Biochemist: This site bristles with lysines and arginines, set among a few nonpolar side chains. How does a nanobody satisfy so much charge and still pack closely? The target is small ribosomal subunit protein uS8 from Candidatus Liptonbacteria.

Target: MYYDTIIRIKNASAVGKEKVKIPFTKMDEAILNILSKFRYVKSITKKGRGIKRILDVELSYRENGQPRVSEIKFISKPQKRVYKSYSDLYSVRSGYGLGIISTPKGIMTVEDARKEKVGGEYLFQVW

Starting nanobody: QVKLEESGGGLVQAGGSLRLSCAASGSISSIDSMGWFRQAPGKEREFVADIFLEEGFKYYADSVKGRFTIYRDNYKNTVYLQMNSLKPEDTAVYYCNAEDYDTEAEYWGQGTQVTVSS

A model of the two together, with the target as the first chain:
Amino acid sequence: MYYDTIIRIKNASAVGKEKVKIPFTKMDEAILNILSKFRYVKSITKKGRGIKRILDVELSYRENGQPRVSEIKFISKPQKRVYKSYSDLYSVRSGYGLGIISTPKGIMTVEDARKEKVGGEYLFQVW
Amino acid sequence: QVKLEESGGGLVQAGGSLRLSCAASGSISSIDSMGWFRQAPGKEREFVADIFLEEGFKYYADSVKGRFTIYRDNYKNTVYLQMNSLKPEDTAVYYCNAEDYDTEAEYWGQGTQVTVSS
């Protein structure tokens, strides 16, 4: 469940860890690749074999030592799913944050969903 | 180097329970996970269960899900395997295994016999 993955990253970053290991799923890999692309995490490496596969996430910090993952806001929740059309998608924190949405074309940023003119399930925001 | 010592094996009737222990010592700060494999006579060693010592998430083989529970102590240098509802098919030598995912180093114990009689 991606909620647990995002919480694990935030908690590990808050205590200053260099890395955190996460159980492997395709969905988490897709989300983390986006976070890596936008430098919220430093790198992602798939490790292990068979059932024991993991994602090894190198965490990212600002020059002042603060985590790059500052805040997380979950939008869609298991008990209340949130879907948005592409025209209802807006920039996060005036462009300083990132929104993650699951669309028929894959998991992508809110900005990319607007460009592709696709809506979907709005997962979370990070800044 | 890392040394693993298993204990808790023995003879038990079908439907019974056993708890295995594995204590790690030596250069254990780099160990990411500890767990159990088993090998019955004439068969390949097979995975049973694993726990990530820092992160706490767990893996189980399908054959033991719902019957076996892996957990760790507060100092994260000993893991336990609680084996409930034991079957004759669980009869095997159980080996403790530890892994360092950064270097891919693996460590193995000497094994402890578990025998489940019908």
């Amino acid at each position: 469940m991606y909620y647990d993955t995002i919480i694990r990253i935030k908690n590990a970053s808050a205590v200053g860890k260099e890395k955190v290991k996460i159980p492997f799923t395709k969905m988490d890999e897709a989300i983390l690749n986006i976070l890596s692309k936008f430098r919220y995490v430093k790198s992602i490496t798939k490790k292990g074999r068979g059932i024991k596969r993991i994602l090894d996430v190198e965490l990212s910090y600002r020059e002042n030592g603060q985590p790059r993952v500052s805040e997380i806001k979950f939008i869609s929740k298991p008990q209340k799913r949130v879907y948005k059309s592409y025209s209802d998608l807006y920039s996060v924190r005036s462009g300083y944050g990132l929104g993650i949405i699951s669309t028929p074309k894959g998991i992508m940023t809110v900005e990319d969903a607007r460009k592709e003119k696709v809506g979907g399930e709005y997962l979370f925001q990070v800044w | 180097q890392v040394k693993l010592e298993e204990s808790g094996g023995g003879l038990v009737q079908a439907g019974g329970s056993l708890r295995l222990s594995c204590a790690a010592s030596g250069s254990i700060s780099s160990i990411d996970s500890m767990g159990w494999f088993r090998q019955a006579p004439g068969k390949e060693r097979e995975f049973v269960a694993d726990i990530f010592l820092e992160e706490g998430f767990k893996y189980y083989a399908d054959s033991v899900k719902g019957r076996f529970t892996i957990y760790r102590d507060n100092y994260k240098n000993t893991v336990y395997l609680q084996m409930n509802s034991l079957k004759p098919e669980d009869t095997a030598v159980y080996y403790c295994n530890a892994e360092d995912y950064d270097t891919e180093a693996e460590y193995w114990g000497q094994g402890t016999q578990v025998t489940v009689s019908s």

Structural biologist: Every structure and binding outcome here is computed, not measured. Numbering runs sequentially along each chain, without an antibody scheme. Mutations are always the nanobody's, and each round starts from the best design so far.

Biochemist: Does Glu54Trp, in CDR2, cost us binding?

Structural biologist: Yes, the predicted loss is large. Glu54 forms a salt bridge with target Lys17, whereas the tryptophan variant finds no reliable pose. Perhaps the ring is too bulky here.

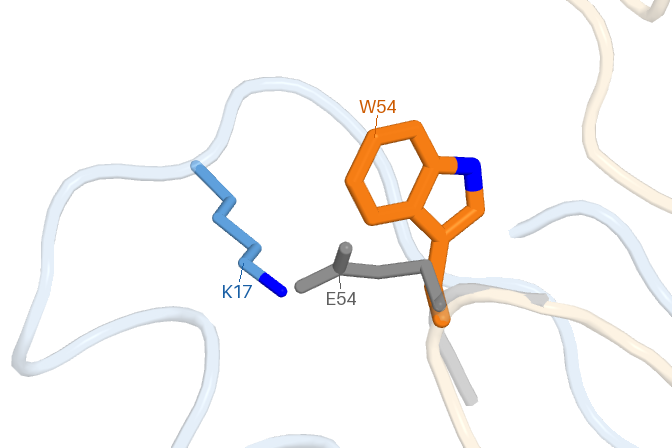
Glu54Trp beside target Lys17, with the old side chain gray, the new one orange and target residues blue. These views use one predicted model apiece and draw its polar contacts as dashes; some don't hold up in repeat predictions, and the text doesn't count them.

Biochemist: After Glu99Asp/Glu106Asp, in CDR3, is binding more or less avid?

Structural biologist: Less avid, by prediction. Both glutamates pair with target Arg49, and neither shorter aspartate does, although position 99 keeps its bridge to target Lys52.

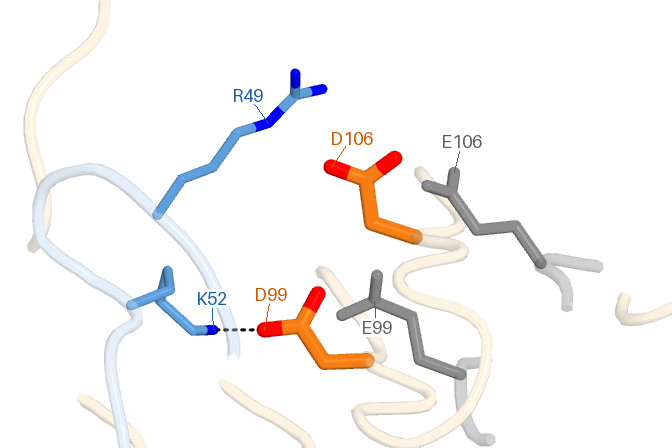
Glu99Asp/Glu106Asp with target Arg49 and Lys52.

Biochemist: How would you categorise Glu106Asp alone?

Structural biologist: Affinity-reducing, in the model. The bridge to target Arg49 disappears. In this pose, a side chain one carbon shorter apparently falls short.

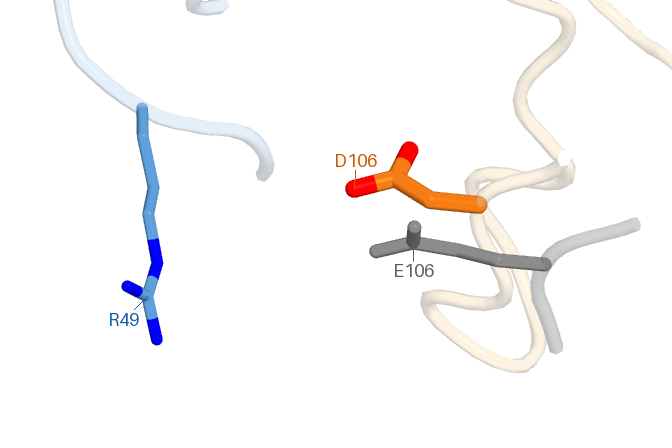
Glu106Asp with target Arg49.

Biochemist: Should Glu54Asp keep, gain or lose binding?

Structural biologist: It is expected to keep it, despite giving up the bridge to target Lys17, which therefore looks dispensable. We stay with the starting design.

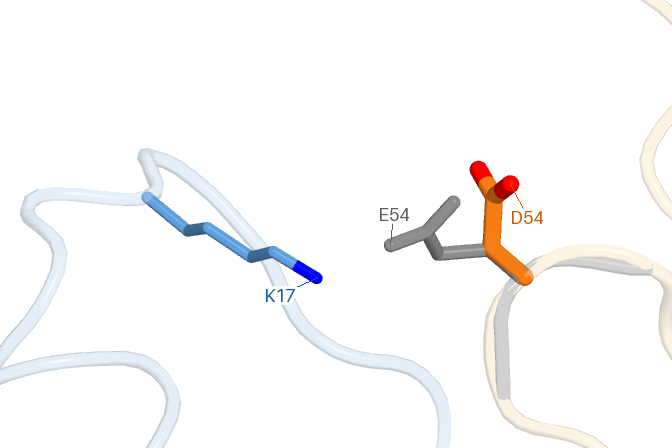
Glu54Asp with target Lys17.

Biochemist: Is there a cost to Glu55Asp/Glu106Asp?

Structural biologist: No, predicted binding gains greatly, making this the best design so far. In CDR2, Glu55 rests against target Lys21, while Asp55 instead pairs with Arg8 on a target helix. Asp106 now reaches target Arg49, and framework Phe37 settles against target Ile51 and Lys52. Since Glu106Asp alone fares worse, Asp55 makes the difference, perhaps by reseating the nanobody.

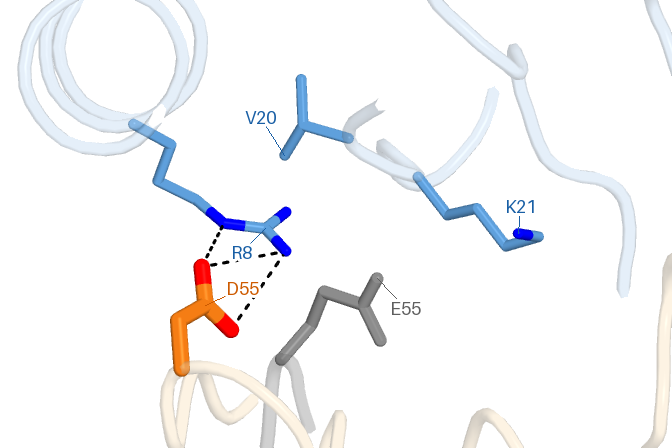
Glu55Asp with target Arg8, Val20 and Lys21.

Biochemist: Does Asp106Asn bind more or less avidly?

Structural biologist: Far less avidly, the prediction says. Aspartate lies against target Arg49 and pairs with its charge, while asparagine only grazes it. Their sizes are similar, so the charge probably matters.

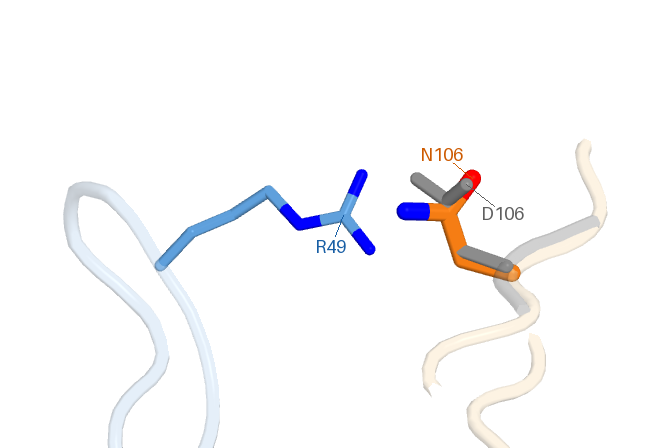
Asp106Asn with target Arg49.

Biochemist: Which category fits Asp55Glu/Glu99Tyr?

Structural biologist: Strongly affinity-reducing, as computed. Glu55 trades the salt bridge with target Arg8 for backbone hydrogen bonds and packing on target Lys21. Tyr99 hardly meets target Lys52, which Glu99 leans on. Either change could be responsible.

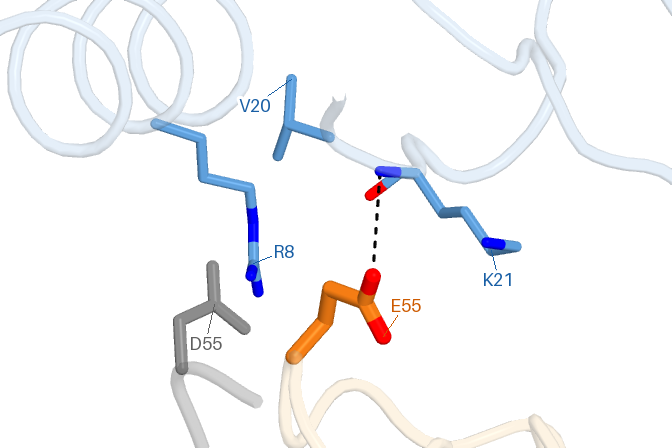
Asp55Glu with target Arg8, Val20 and Lys21.

Biochemist: What is expected of Phe52Asp/Gly56Glu, in CDR2?

Structural biologist: A large predicted loss of binding, with no dependable pose. Phe52 covers target Lys21, Pro23 and Ile54, while Gly56 has no steady contact. Aspartate would suit that largely nonpolar patch poorly, though replacing a flexible glycine could also distort the loop.

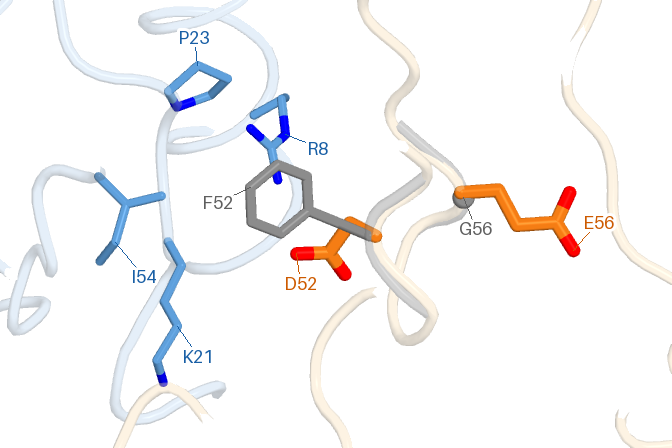
Phe52Asp/Gly56Glu with target Arg8, Lys21, Pro23 and Ile54.

Biochemist: Do we pay for Asn97Ala/Tyr101Ser, in CDR3?

Structural biologist: Yes, predicted binding falls sharply and the pose becomes uncertain. Asn97 hydrogen-bonds to target Lys52, and Tyr101 spreads across target Lys21, Lys47, Gly48, Lys52 and Ile54. Alanine cannot make that bond, nor serine cover that surface, but their effects are inseparable here.

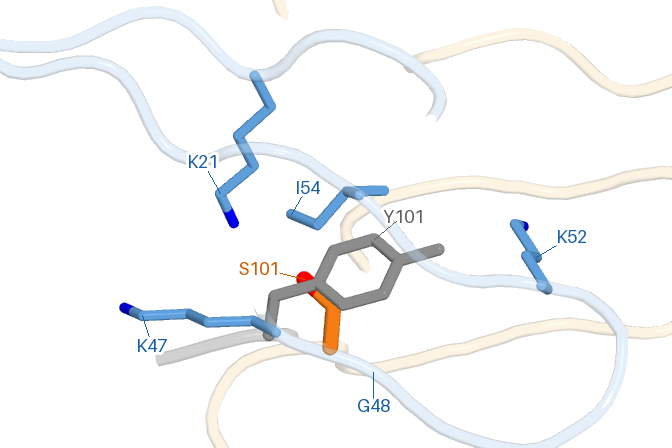
Tyr101Ser with target Lys21, Lys47, Gly48, Lys52 and Ile54.

Biochemist: With Phe52Asp/Asp55Glu, is binding tighter or weaker?

Structural biologist: Much weaker in the model, again without a convincing pose. The pair removes both the ring over target Pro23 and Ile54 and the aspartate that pairs with target Arg8.

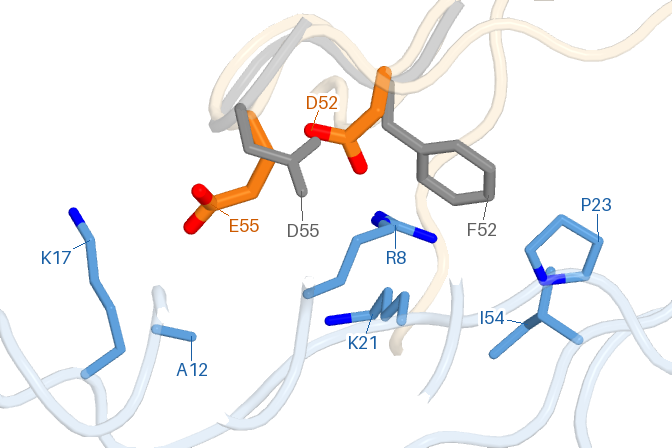
Phe52Asp/Asp55Glu with target Arg8, Lys21, Pro23 and Ile54.

Biochemist: How do you classify Tyr59Arg, in CDR2?

Structural biologist: Affinity-enhancing by prediction, so it becomes the best design so far. Arginine keeps tyrosine's contact with target Pro23 and adds a hydrogen bond to the backbone of target Ile51. Our Tyr101 also gains one to the backbone of target Lys52. These bonds seem to outweigh placing a positive charge near that lysine.

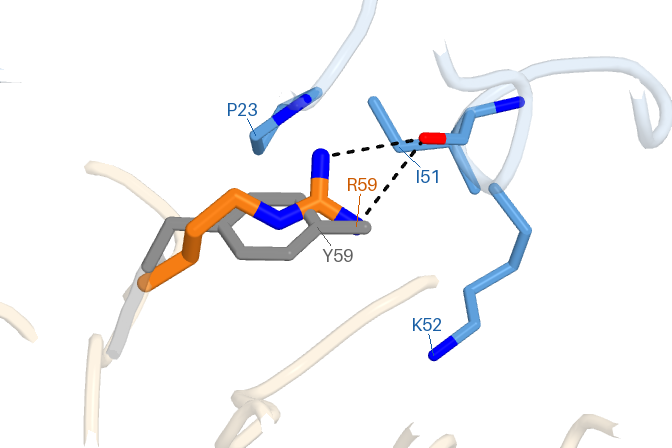
Tyr59Arg with target Pro23, Ile51 and Lys52.

Biochemist: Would Glu54Asp/Glu99Asp now keep, gain or lose binding?

Structural biologist: It is predicted to gain, and both mutations are carried forward. Position 54 exchanges packing and a salt bridge with target Lys17 for a backbone hydrogen bond. Position 99 goes from resting on target Lys52 to pairing with its charge. Neither earns the credit alone.

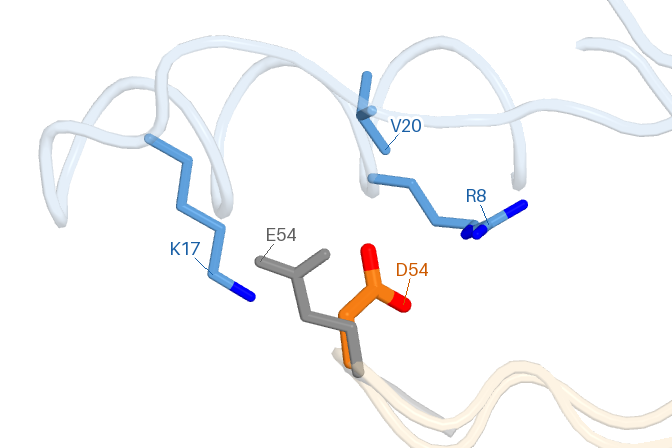
Glu54Asp with target Arg8, Lys17 and Val20.

Biochemist: On this background, does Phe52Asp/Asp55Glu cost anything?

Structural biologist: Yes, a great deal of predicted binding. Asp52 bridges to target Lys21 and Glu55 to target Lys17, but the ring's packing and the bridge to target Arg8 are gone, as is our Asp50's bridge to target Lys52. Salt bridges are apparently not interchangeable.

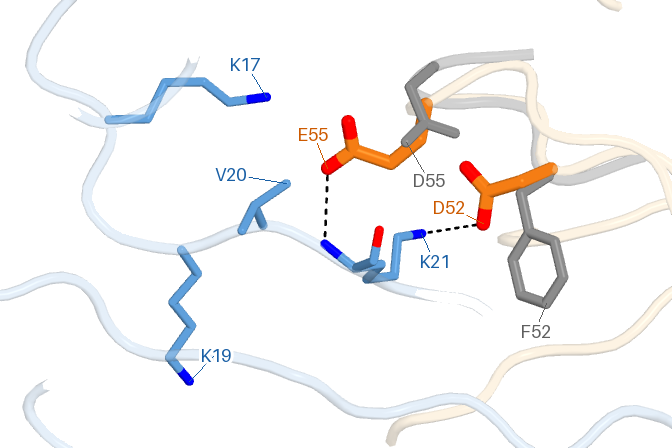
Phe52Asp/Asp55Glu with target Lys17, Lys19, Val20 and Lys21.

Biochemist: After Ser33Ala/Tyr101Ile, is binding more or less avid?

Structural biologist: Less avid, as modelled. In CDR1, alanine loses serine's hydrogen bond to target Lys52. Ile101 still touches target Lys21, Lys47 and Ile54, but misses Gly48 and the bond to the Lys52 backbone. Our Asp50 also loses its bridge, so poorer bonding around that lysine may explain the decline.

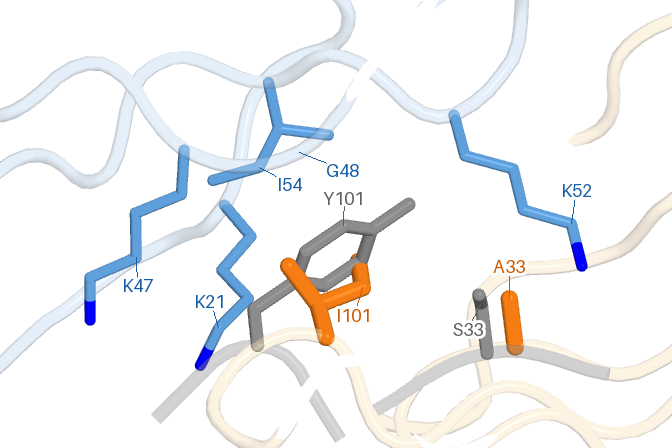
Ser33Ala/Tyr101Ile with target Lys21, Lys47, Gly48, Lys52 and Ile54.

Biochemist: Which category does Asp99Glu fall into?

Structural biologist: Affinity-neutral, by prediction, so Asp99 stays. Glutamate touches target Lys52 without the salt bridge, and our Asn97 loses its hydrogen bond there. The contacts don't explain why this costs so little.

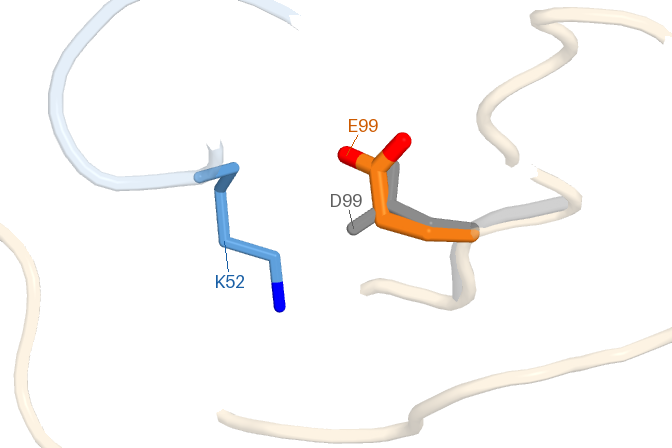
Asp99Glu with target Lys52.

Biochemist: Should Asp50Trp/Asn97Ile keep, gain or lose binding?

Structural biologist: It is expected to lose heavily, and no reliable pose emerges. Asp50 in CDR2 pairs with target Lys52, and Asn97 hydrogen-bonds to it. Nonpolar replacements probably crowd the lysine and leave its charge poorly satisfied.

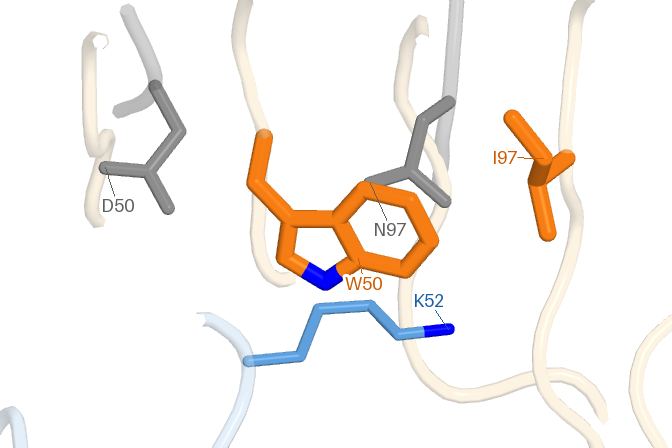
Asp50Trp/Asn97Ile with target Lys52.

Biochemist: Which design is best overall?

Structural biologist: The one carrying Glu54Asp/Glu55Asp/Tyr59Arg/Glu99Asp/Glu106Asp. It is predicted to bind far better than the start, with a confidently modelled interface.

Final nanobody: QVKLEESGGGLVQAGGSLRLSCAASGSISSIDSMGWFRQAPGKEREFVADIFLDDGFKRYADSVKGRFTIYRDNYKNTVYLQMNSLKPEDTAVYYCNADDYDTEADYWGQGTQVTVSS

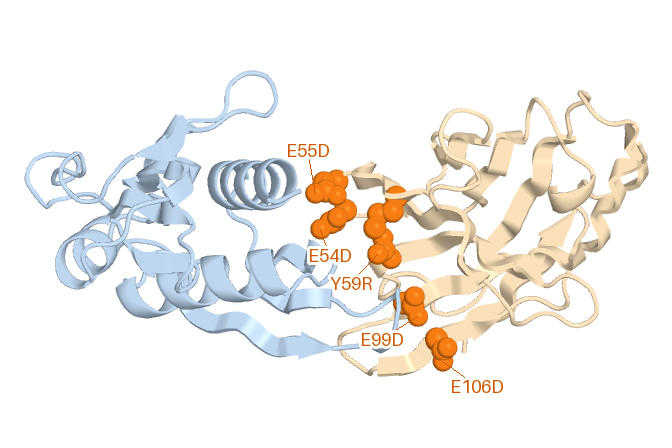
The final complex, target pale blue and nanobody pale orange, with side chains that differ from the start as orange spheres.

Biochemist: So what does this target want from a binder?

Structural biologist: The predictions favor well-placed acids around an aromatic core. Target Lys52 sits among the nanobody's polar Ser33, Asp50, Asn97 and Asp99, with glutamate also acceptable at 99. Our Asp55 pairs with target Arg8, Asp32 with Lys21, and Asp102 with Lys21 and Lys47, though positions 32 and 102 go untested. Position 106 prefers aspartate to asparagine, even though its contact with target Arg49 is not steady in the final model.

Our Phe52 and Tyr101 cover target Ile54 and the stem of Lys21, Phe57 lies on Pro23, and framework Phe37 and Phe47 meet Ile51 and Lys52. Arginine suits our position 59, where it reaches the target backbone.

The predictions argue against tryptophan at our position 54, and against combinations that remove the rings at 52 or 101, lengthen Asp55, or strip polar partners from target Lys52. Even on so basic a surface, adding negative charge is not enough: each acid needs the right reach for its pose.